Student: How does a binder cover an oily surface with charged side chains along its rim? That is the problem posed by this site on an HTH araC/xylS-type domain-containing protein.

The target: MLSCIQNGDTSRLRDLLLGPQNHLNEGHLAEKMQDIDSVNALLYTALLDFAERVSQHKTPQGMSYEIYESIQFINQNVNRKIRVDDVARHANLSRSSLNRKFKSELGFDVSRFIMRCKLEEAKRLLTYSDRSLSEISSYLCFSSQAYFQNVFKKQYGITPLNYRNKTIIS

The starting 75-residue minibinder: MSLREDFQEQYDRLVEVKEKLEKNGKEDSKLYKLIVDHIKQLKEYLDSGKSEEELAEMVFDVLIPQREMMEALNQ

Structure prediction before any mutation:
């Protein structure tokens, strides 16, 4: 991990943007571009070009070790209840120092980032598993299925059920 | 090409997309709202006088909303 940062390896940054969905999204993206007007094609191109360009930049420092470790901890524990204090303890930081670092380096506080990671995993489970909405909500430790559906719709503009139905081949 | 230039080019391209969405009556879409918020974010960084090193630290701030836009396009 440190060697990746020290060498300015941009593949890690691209993975964070595009994630494990990049391989599957590439096939799906090609299909989407065939069915989408020129406006959506412009956006797809702008997003991919930007990710590629910034991935090639080398920074003297890159992401701080504490933030990188916090991101890994959060991603590895999306199936558990994650409190800000748990992340702070893992990173050997106070809660306030962790939030300040997250805001300055990532632009979000830790709680907002945790929620985003859980909702991204929900998208995977909706696409690649047959788990019910209740099972996904429980697996990701949301307080209720209703709350899960509400935050998912607020974040993505579509209900979890409709998201699943659009990604199912049939 | 510097990060400032990359941020500026992205801002310009997203403004073009925003304007085309408006011409097509798509202002109520989730994608439009994400783009508008992100344009404001990029403008704040571009206007802030941040050095290239400070901008490099903000790359994740920029990439997270863009991943959300990519996901919205897949809906």

Tutor: It has to bury nonpolar groups while leaving charges with water or a partner. All structures and binding effects here are computed, not measured. Each variant is built on the best design so far, the template.

Student: Binder Leu63 touches target Leu17, Phe50 and Val54, and Ile64 touches target Phe113 and Arg116. Does L63W/I64D enhance predicted affinity?

Tutor: No, it diminishes it. The variant cannot be placed reliably, so extra bulk and a buried charge are only suspects.

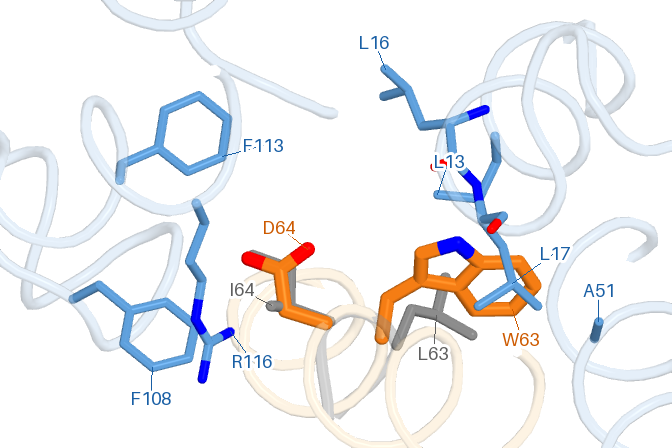
L63W/I64D near target Leu17, Phe113 and Arg116, with old side chains gray, new ones orange and target residues blue. The close-ups each come from a single predicted structure, whose polar contacts are dashed; some don't hold up in repeat predictions, and the text doesn't count them.

Student: Binder Leu14 grazes target Leu43, while Leu73 lies against target Asn40, Leu43 and Tyr44. Is L14A/L73Q an improvement?

Tutor: No, a large predicted regression, with no dependable placement. Both edits remove nonpolar surface, and either could be responsible.

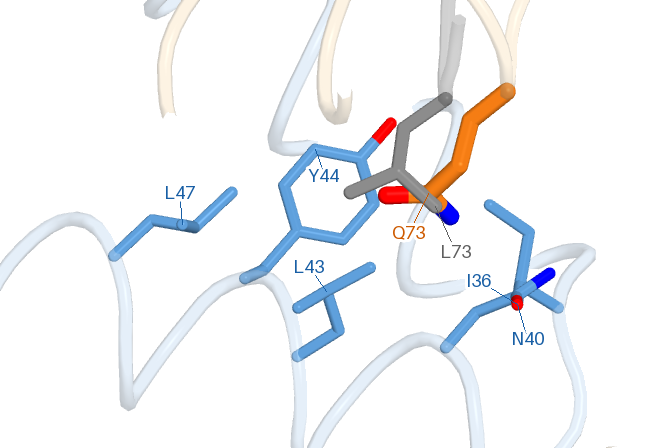
L73Q near target Asn40, Leu43 and Tyr44.

Student: Binder Ala56 touches target Thr59; binder Leu34 and Asp61 have no lasting target partner. Is binding worse after L34M/A56L/D61A?

Tutor: No, it is predicted to be better, and this becomes the template. The binder shifts: Leu56 meets target Lys58, Ala61 meets target Glu120, and Met34 stays unengaged. Removing an acid near Glu120 may ease repulsion, though no edit is isolated.

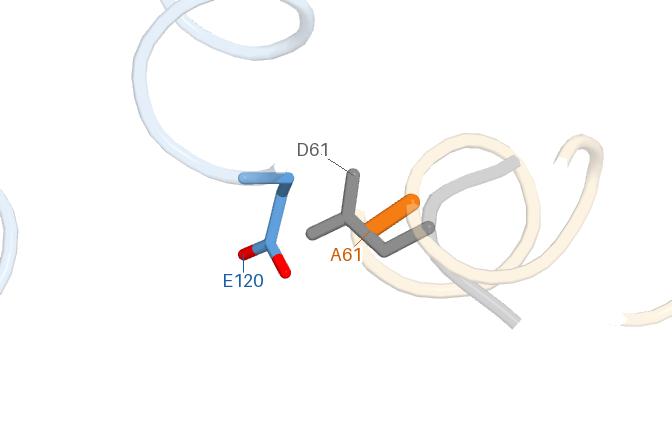
D61A beside target Glu120.

Student: Binder Glu57 now touches target Phe108 and forms salt bridges with Arg112 and Arg116; binder Val62 skims target Leu17 and Phe50. Which binds more strongly, E57I/V62M or the template?

Tutor: The variant is predicted to be far stronger and becomes the template. Ile57 rests against Glu57's former partners, while binder Glu53 and Glu54 gain salt bridges to those arginines. Met62 just brushes target Glu120. Plausibly, isoleucine covers the ring and the arginines' hydrocarbon stems, leaving their charged tips to the glutamates.

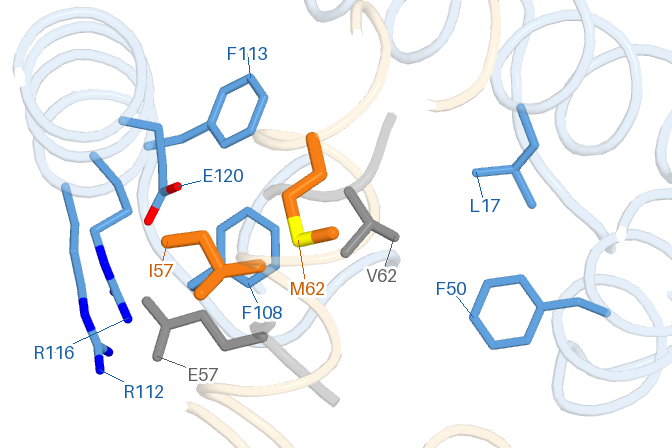
E57I/V62M with target Phe108, Arg112, Arg116 and Glu120.

Student: Binder Phe60 sits among target Leu13, Leu16, Met63, Ile71, Leu106 and Phe113; binder Asn74 grazes target Leu24. Is F60V/N74I going to bind worse?

Tutor: Yes, far worse in the prediction. Val60 keeps only Ile71 and Phe113 from that pocket. Ile74 reaches target Asn25, His28 and Leu29, but this apparently cannot make up for the missing ring.

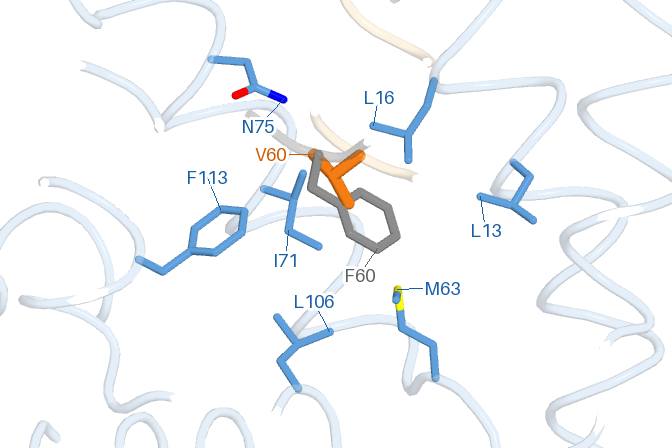
F60V among target Leu13, Leu16, Ile71 and Phe113.

Student: Binder Ile57 covers target Phe108, Arg112 and Arg116, and binder Glu71 skims target Gln21. Does I57V/E71D enhance affinity?

Tutor: No, predicted affinity is greatly diminished. Val57 loses target Arg112, while Asp71 still skims Gln21. The missing methyl group may matter, although aspartate is also a poorer helix former.

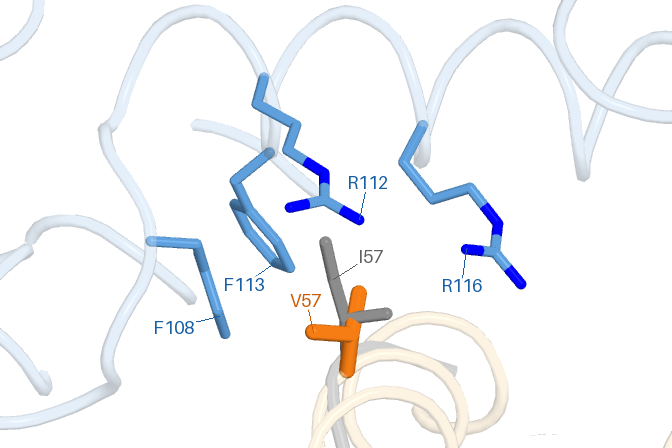
I57V against target Phe108, Arg112 and Arg116.

Student: Binder Gln10 touches target Phe50 and hydrogen-bonds to the backbone of target Ala46. Is Q10K/I57M, which also replaces that isoleucine, an improvement?

Tutor: No, a large computed regression. Met57 keeps the isoleucine's partners, but Lys10 retains only Phe50. The lost hydrogen bond is one possible cause, methionine's flexibility another.

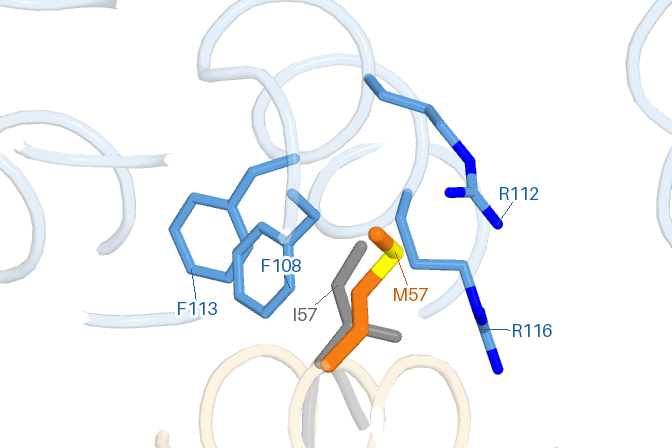
I57M against target Phe108, Arg112 and Arg116.

Student: Binder Leu3 touches target Val54, and Leu73 still meets target Asn40, Leu43 and Tyr44. Is binding worse after L3Y/L73M?

Tutor: Yes, it is predicted to be much worse. Both positions keep their partners, and Tyr3 adds target His57. Binder Glu53 leaves target Phe108, but the contacts hardly explain so large a drop.

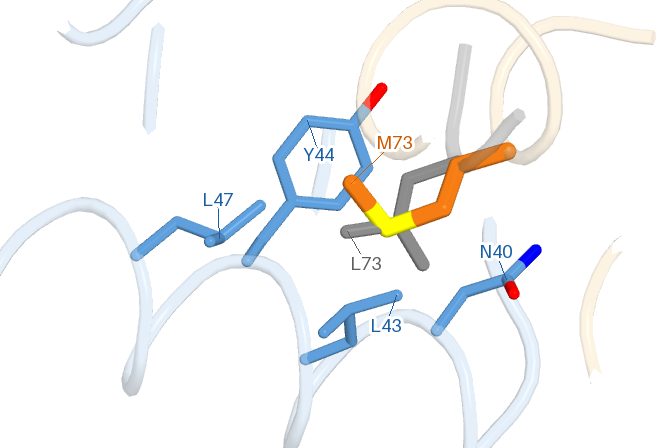
L73M beside target Asn40, Leu43 and Tyr44.

Student: Binder Phe7 and Gln10 both lean on target Phe50. How does F7Y/Q10K rank against the template?

Tutor: The template is predicted to bind far more strongly, and the variant's position is uncertain. Both Lys10 variants fare badly, perhaps because target Arg53 repels it, but each carries another edit.

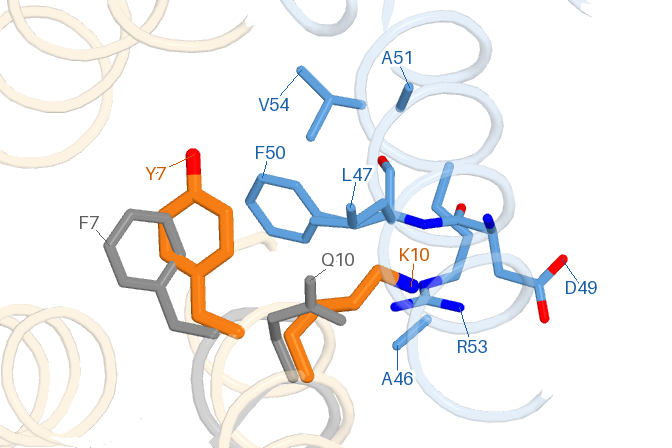
F7Y/Q10K near target Ala46, Phe50 and Arg53.

Student: Binder Glu53 touches target Phe108 and pairs with Arg112. Is L3K/E53P, which also changes the leucine on target Val54, going to bind worse?

Tutor: Yes, far worse by prediction, with no trustworthy arrangement. Proline removes the charge and may disturb the third helix, while lysine probably suits valine poorly.

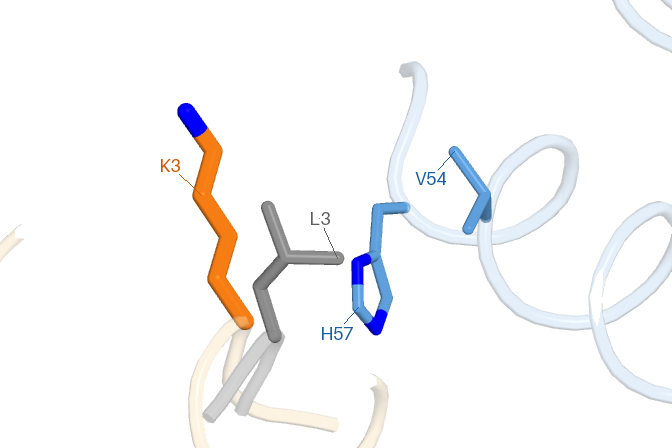
L3K near target Val54 and His57.

Student: Binder Ala61 now touches target Arg116 and Cys117, Ile64 grazes target Asn75 and Arg124, and Leu3 meets target Val54. Does L3R/A61G/I64V enhance affinity?

Tutor: No, modelled affinity falls sharply, and the new contacts are unreliable. Glycine may loosen the helix, or arginine may be unwelcome on a nonpolar spot.

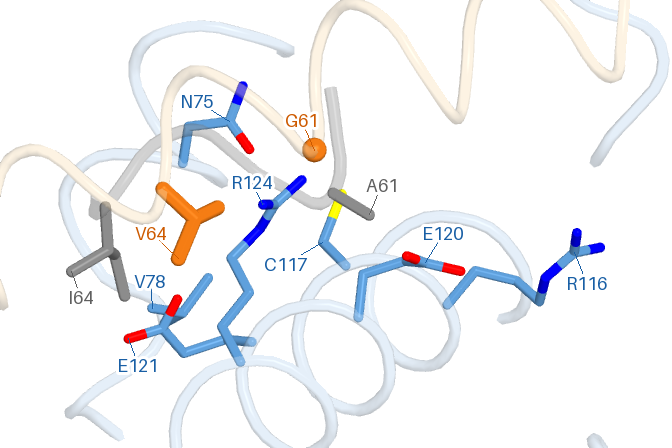
A61G/I64V near target Asn75, Arg116, Cys117 and Arg124.

Student: Binder Ile57 and Ala61 both border target Arg116. Does I57A/A61S represent an improvement?

Tutor: No, a large predicted regression. Ala57 reaches only target Phe108, Ser61 meets target Glu120, and binder Glu53 loses its salt bridge. Like valine, alanine seems too short to span this patch.

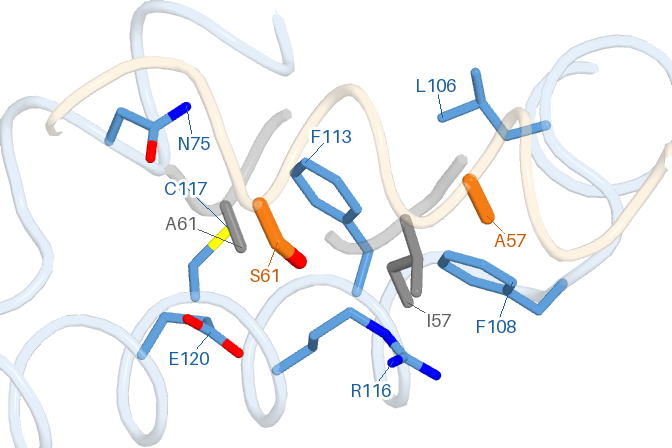
I57A/A61S with target Phe108, Arg116 and Glu120.

Student: Binder Glu53 pairs with target Arg112, and Glu54 with target Arg112 and Arg116. Is binding worse after E53N/E54Q?

Tutor: Yes, it is expected to be far worse. Neither amide holds a lasting target contact, suggesting that this rim needs negative charge rather than mere polarity.

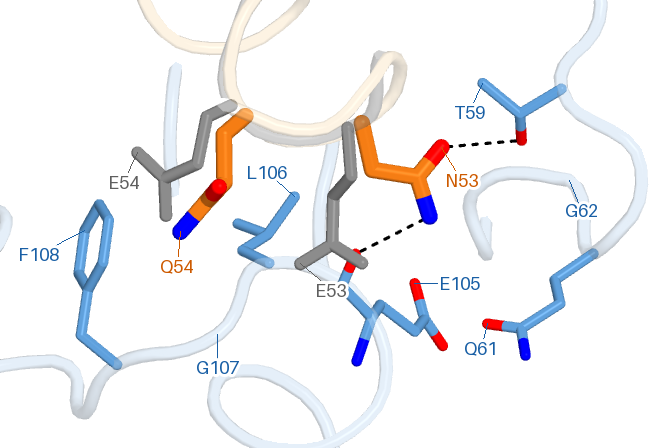
E53N/E54Q with target Leu106, Gly107 and Phe108.

Student: Binder Met70 nestles against target Leu18, Tyr44 and Leu47. How does E54R/M70K rank, with the charge facing those arginines reversed too?

Tutor: The template is computed to bind far more strongly, and the variant finds no convincing fit. Arg54 would probably face repulsion, and Lys70 would bring charge into an oily patch.

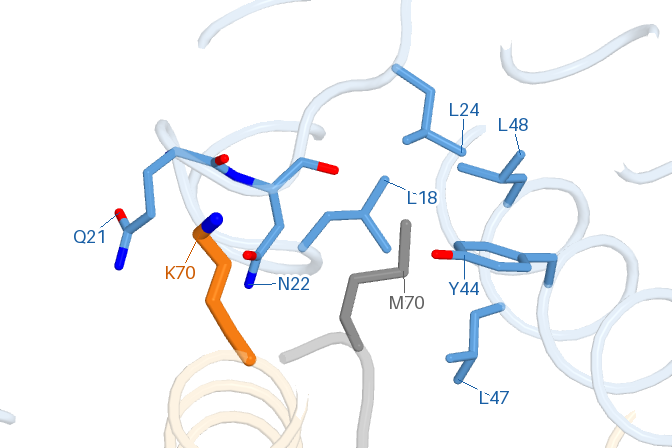
M70K near target Leu18, Tyr44 and Leu47.

Student: Binder Leu56 now touches target Leu106 and Phe108. Is E54D/L56N, which also shortens the arginines' partner, going to bind worse?

Tutor: Yes, it is predicted to. Asp54 keeps both salt bridges and adds hydrogen bonds to target Arg116 and Gln155, while Asn56 bonds to target Lys58 and the Leu106 backbone. Such bonds replace ones to water, so they may not repay the loss of leucine's nonpolar surface.

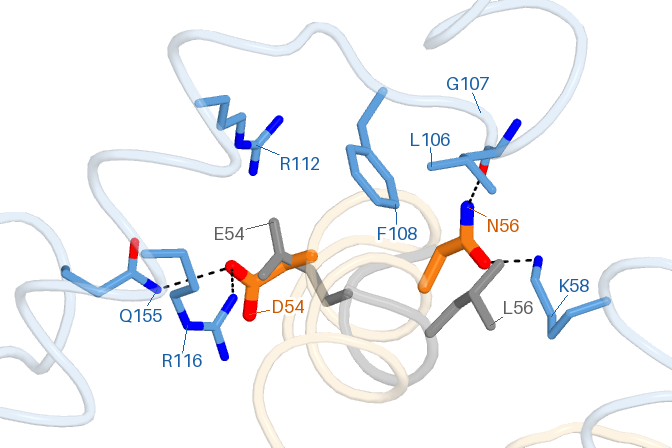
E54D/L56N with target Lys58, Leu106, Arg112 and Arg116.

Student: Binder Glu9 pairs with target Arg53, and Ile57 still covers target Phe108 and the arginines. Does E9D/I57F enhance affinity?

Tutor: No, predicted affinity is much diminished. Asp9 keeps the salt bridge and Phe57 adds target Phe113, but binder Phe60 loses target Leu16 and its backbone hydrogen bond to target Asn75. The new ring may be displacing its neighbor.

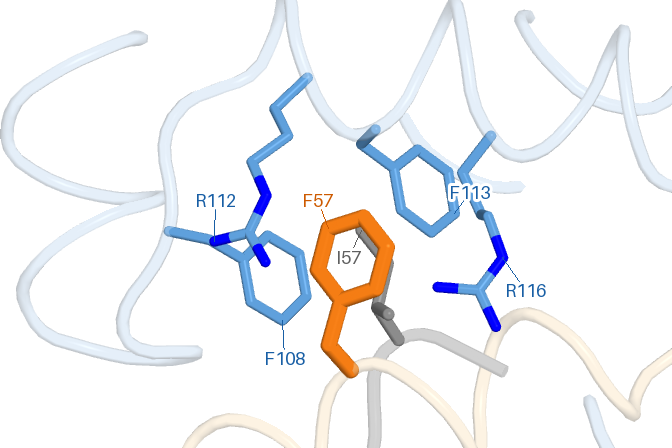
I57F against target Phe108, Arg112, Phe113 and Arg116.

Student: Binder Arg13 touches target Ala46 and pairs with target Asp49, while binder Glu9 and Glu53 hold their target arginines. Is E9Y/R13Q/E53D an improvement?

Tutor: No, predicted binding is about the same, so the template stays. Tyr9 lies on target Asp49 and Arg53, Gln13 hydrogen-bonds to Asp49, and Asp53 only skims target Gly107 and Phe108. Gains such as binder Glu68 pairing with target Arg124 may offset the lost salt bridges.

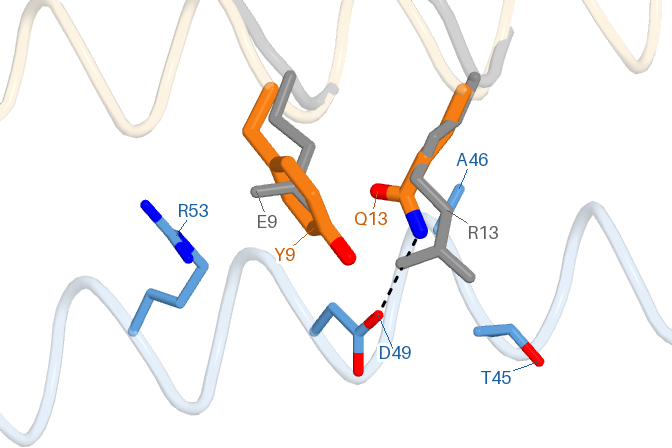
E9Y/R13Q with target Ala46, Asp49 and Arg53.

Student: Binder Glu16 touches target Leu42, and Met58 grazes target Arg116 and Glu120. Is binding worse after E16I/M58Q?

Tutor: No, it is predicted to be better, and both edits are kept. Gln58 hydrogen-bonds to target Glu120, while Ile16 only brushes Leu42. Giving that acid a polar partner may help, though the edits' effects cannot be separated.

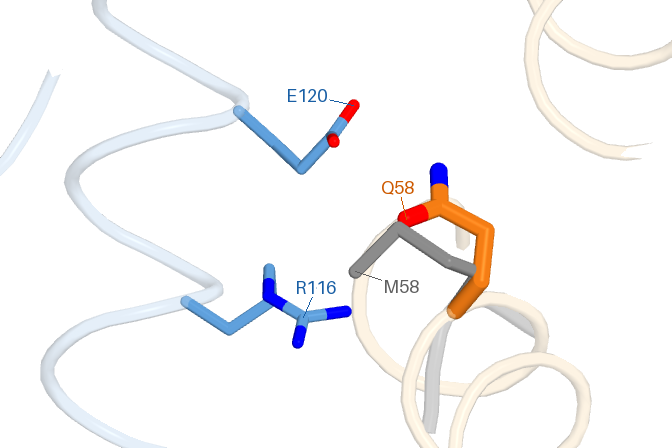
M58Q beside target Arg116 and Glu120.

Student: Which design comes out best overall?

Tutor: That one, combining L34M/A56L/D61A, E57I/V62M and E16I/M58Q. It is predicted to bind far better than the start, with a confidently modelled interface.

Its sequence: MSLREDFQEQYDRLVIVKEKLEKNGKEDSKLYKMIVDHIKQLKEYLDSGKSEEELLIQVFAMLIPQREMMEALNQ

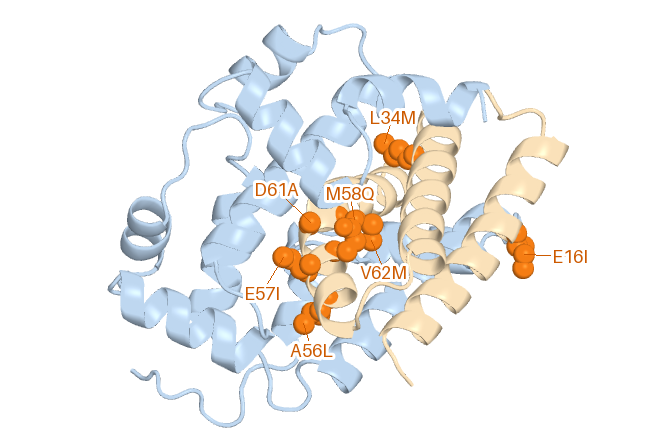
The final complex, with the target pale blue, the binder pale orange and side chains that differ from the start as orange spheres.

Student: So what does this target want from a binder?

Tutor: The predictions favor a closely fitted nonpolar face on the third helix: Phe60 filling the pocket, Leu56 and Ile57 over target Phe108, a small Ala61, and Met70 and Leu73 around target Tyr44. Position 57 looks sensitive to shape, since variants with smaller, more flexible or aromatic replacements for isoleucine all fall far behind. On the first helix, they favor Leu3 on target Val54, with Phe7 and the hydrogen-bonding Gln10 beside target Phe50.

At the rim, they favor negative charge facing target Arg112 and Arg116, particularly binder Glu54, and a neutral hydrogen-bond donor such as Gln58 facing target Glu120. Because the edits come in groups, each preference is an inference. Together they argue against shrinking the nonpolar anchors, making them polar or charged, and neutralizing or reversing the acidic patch.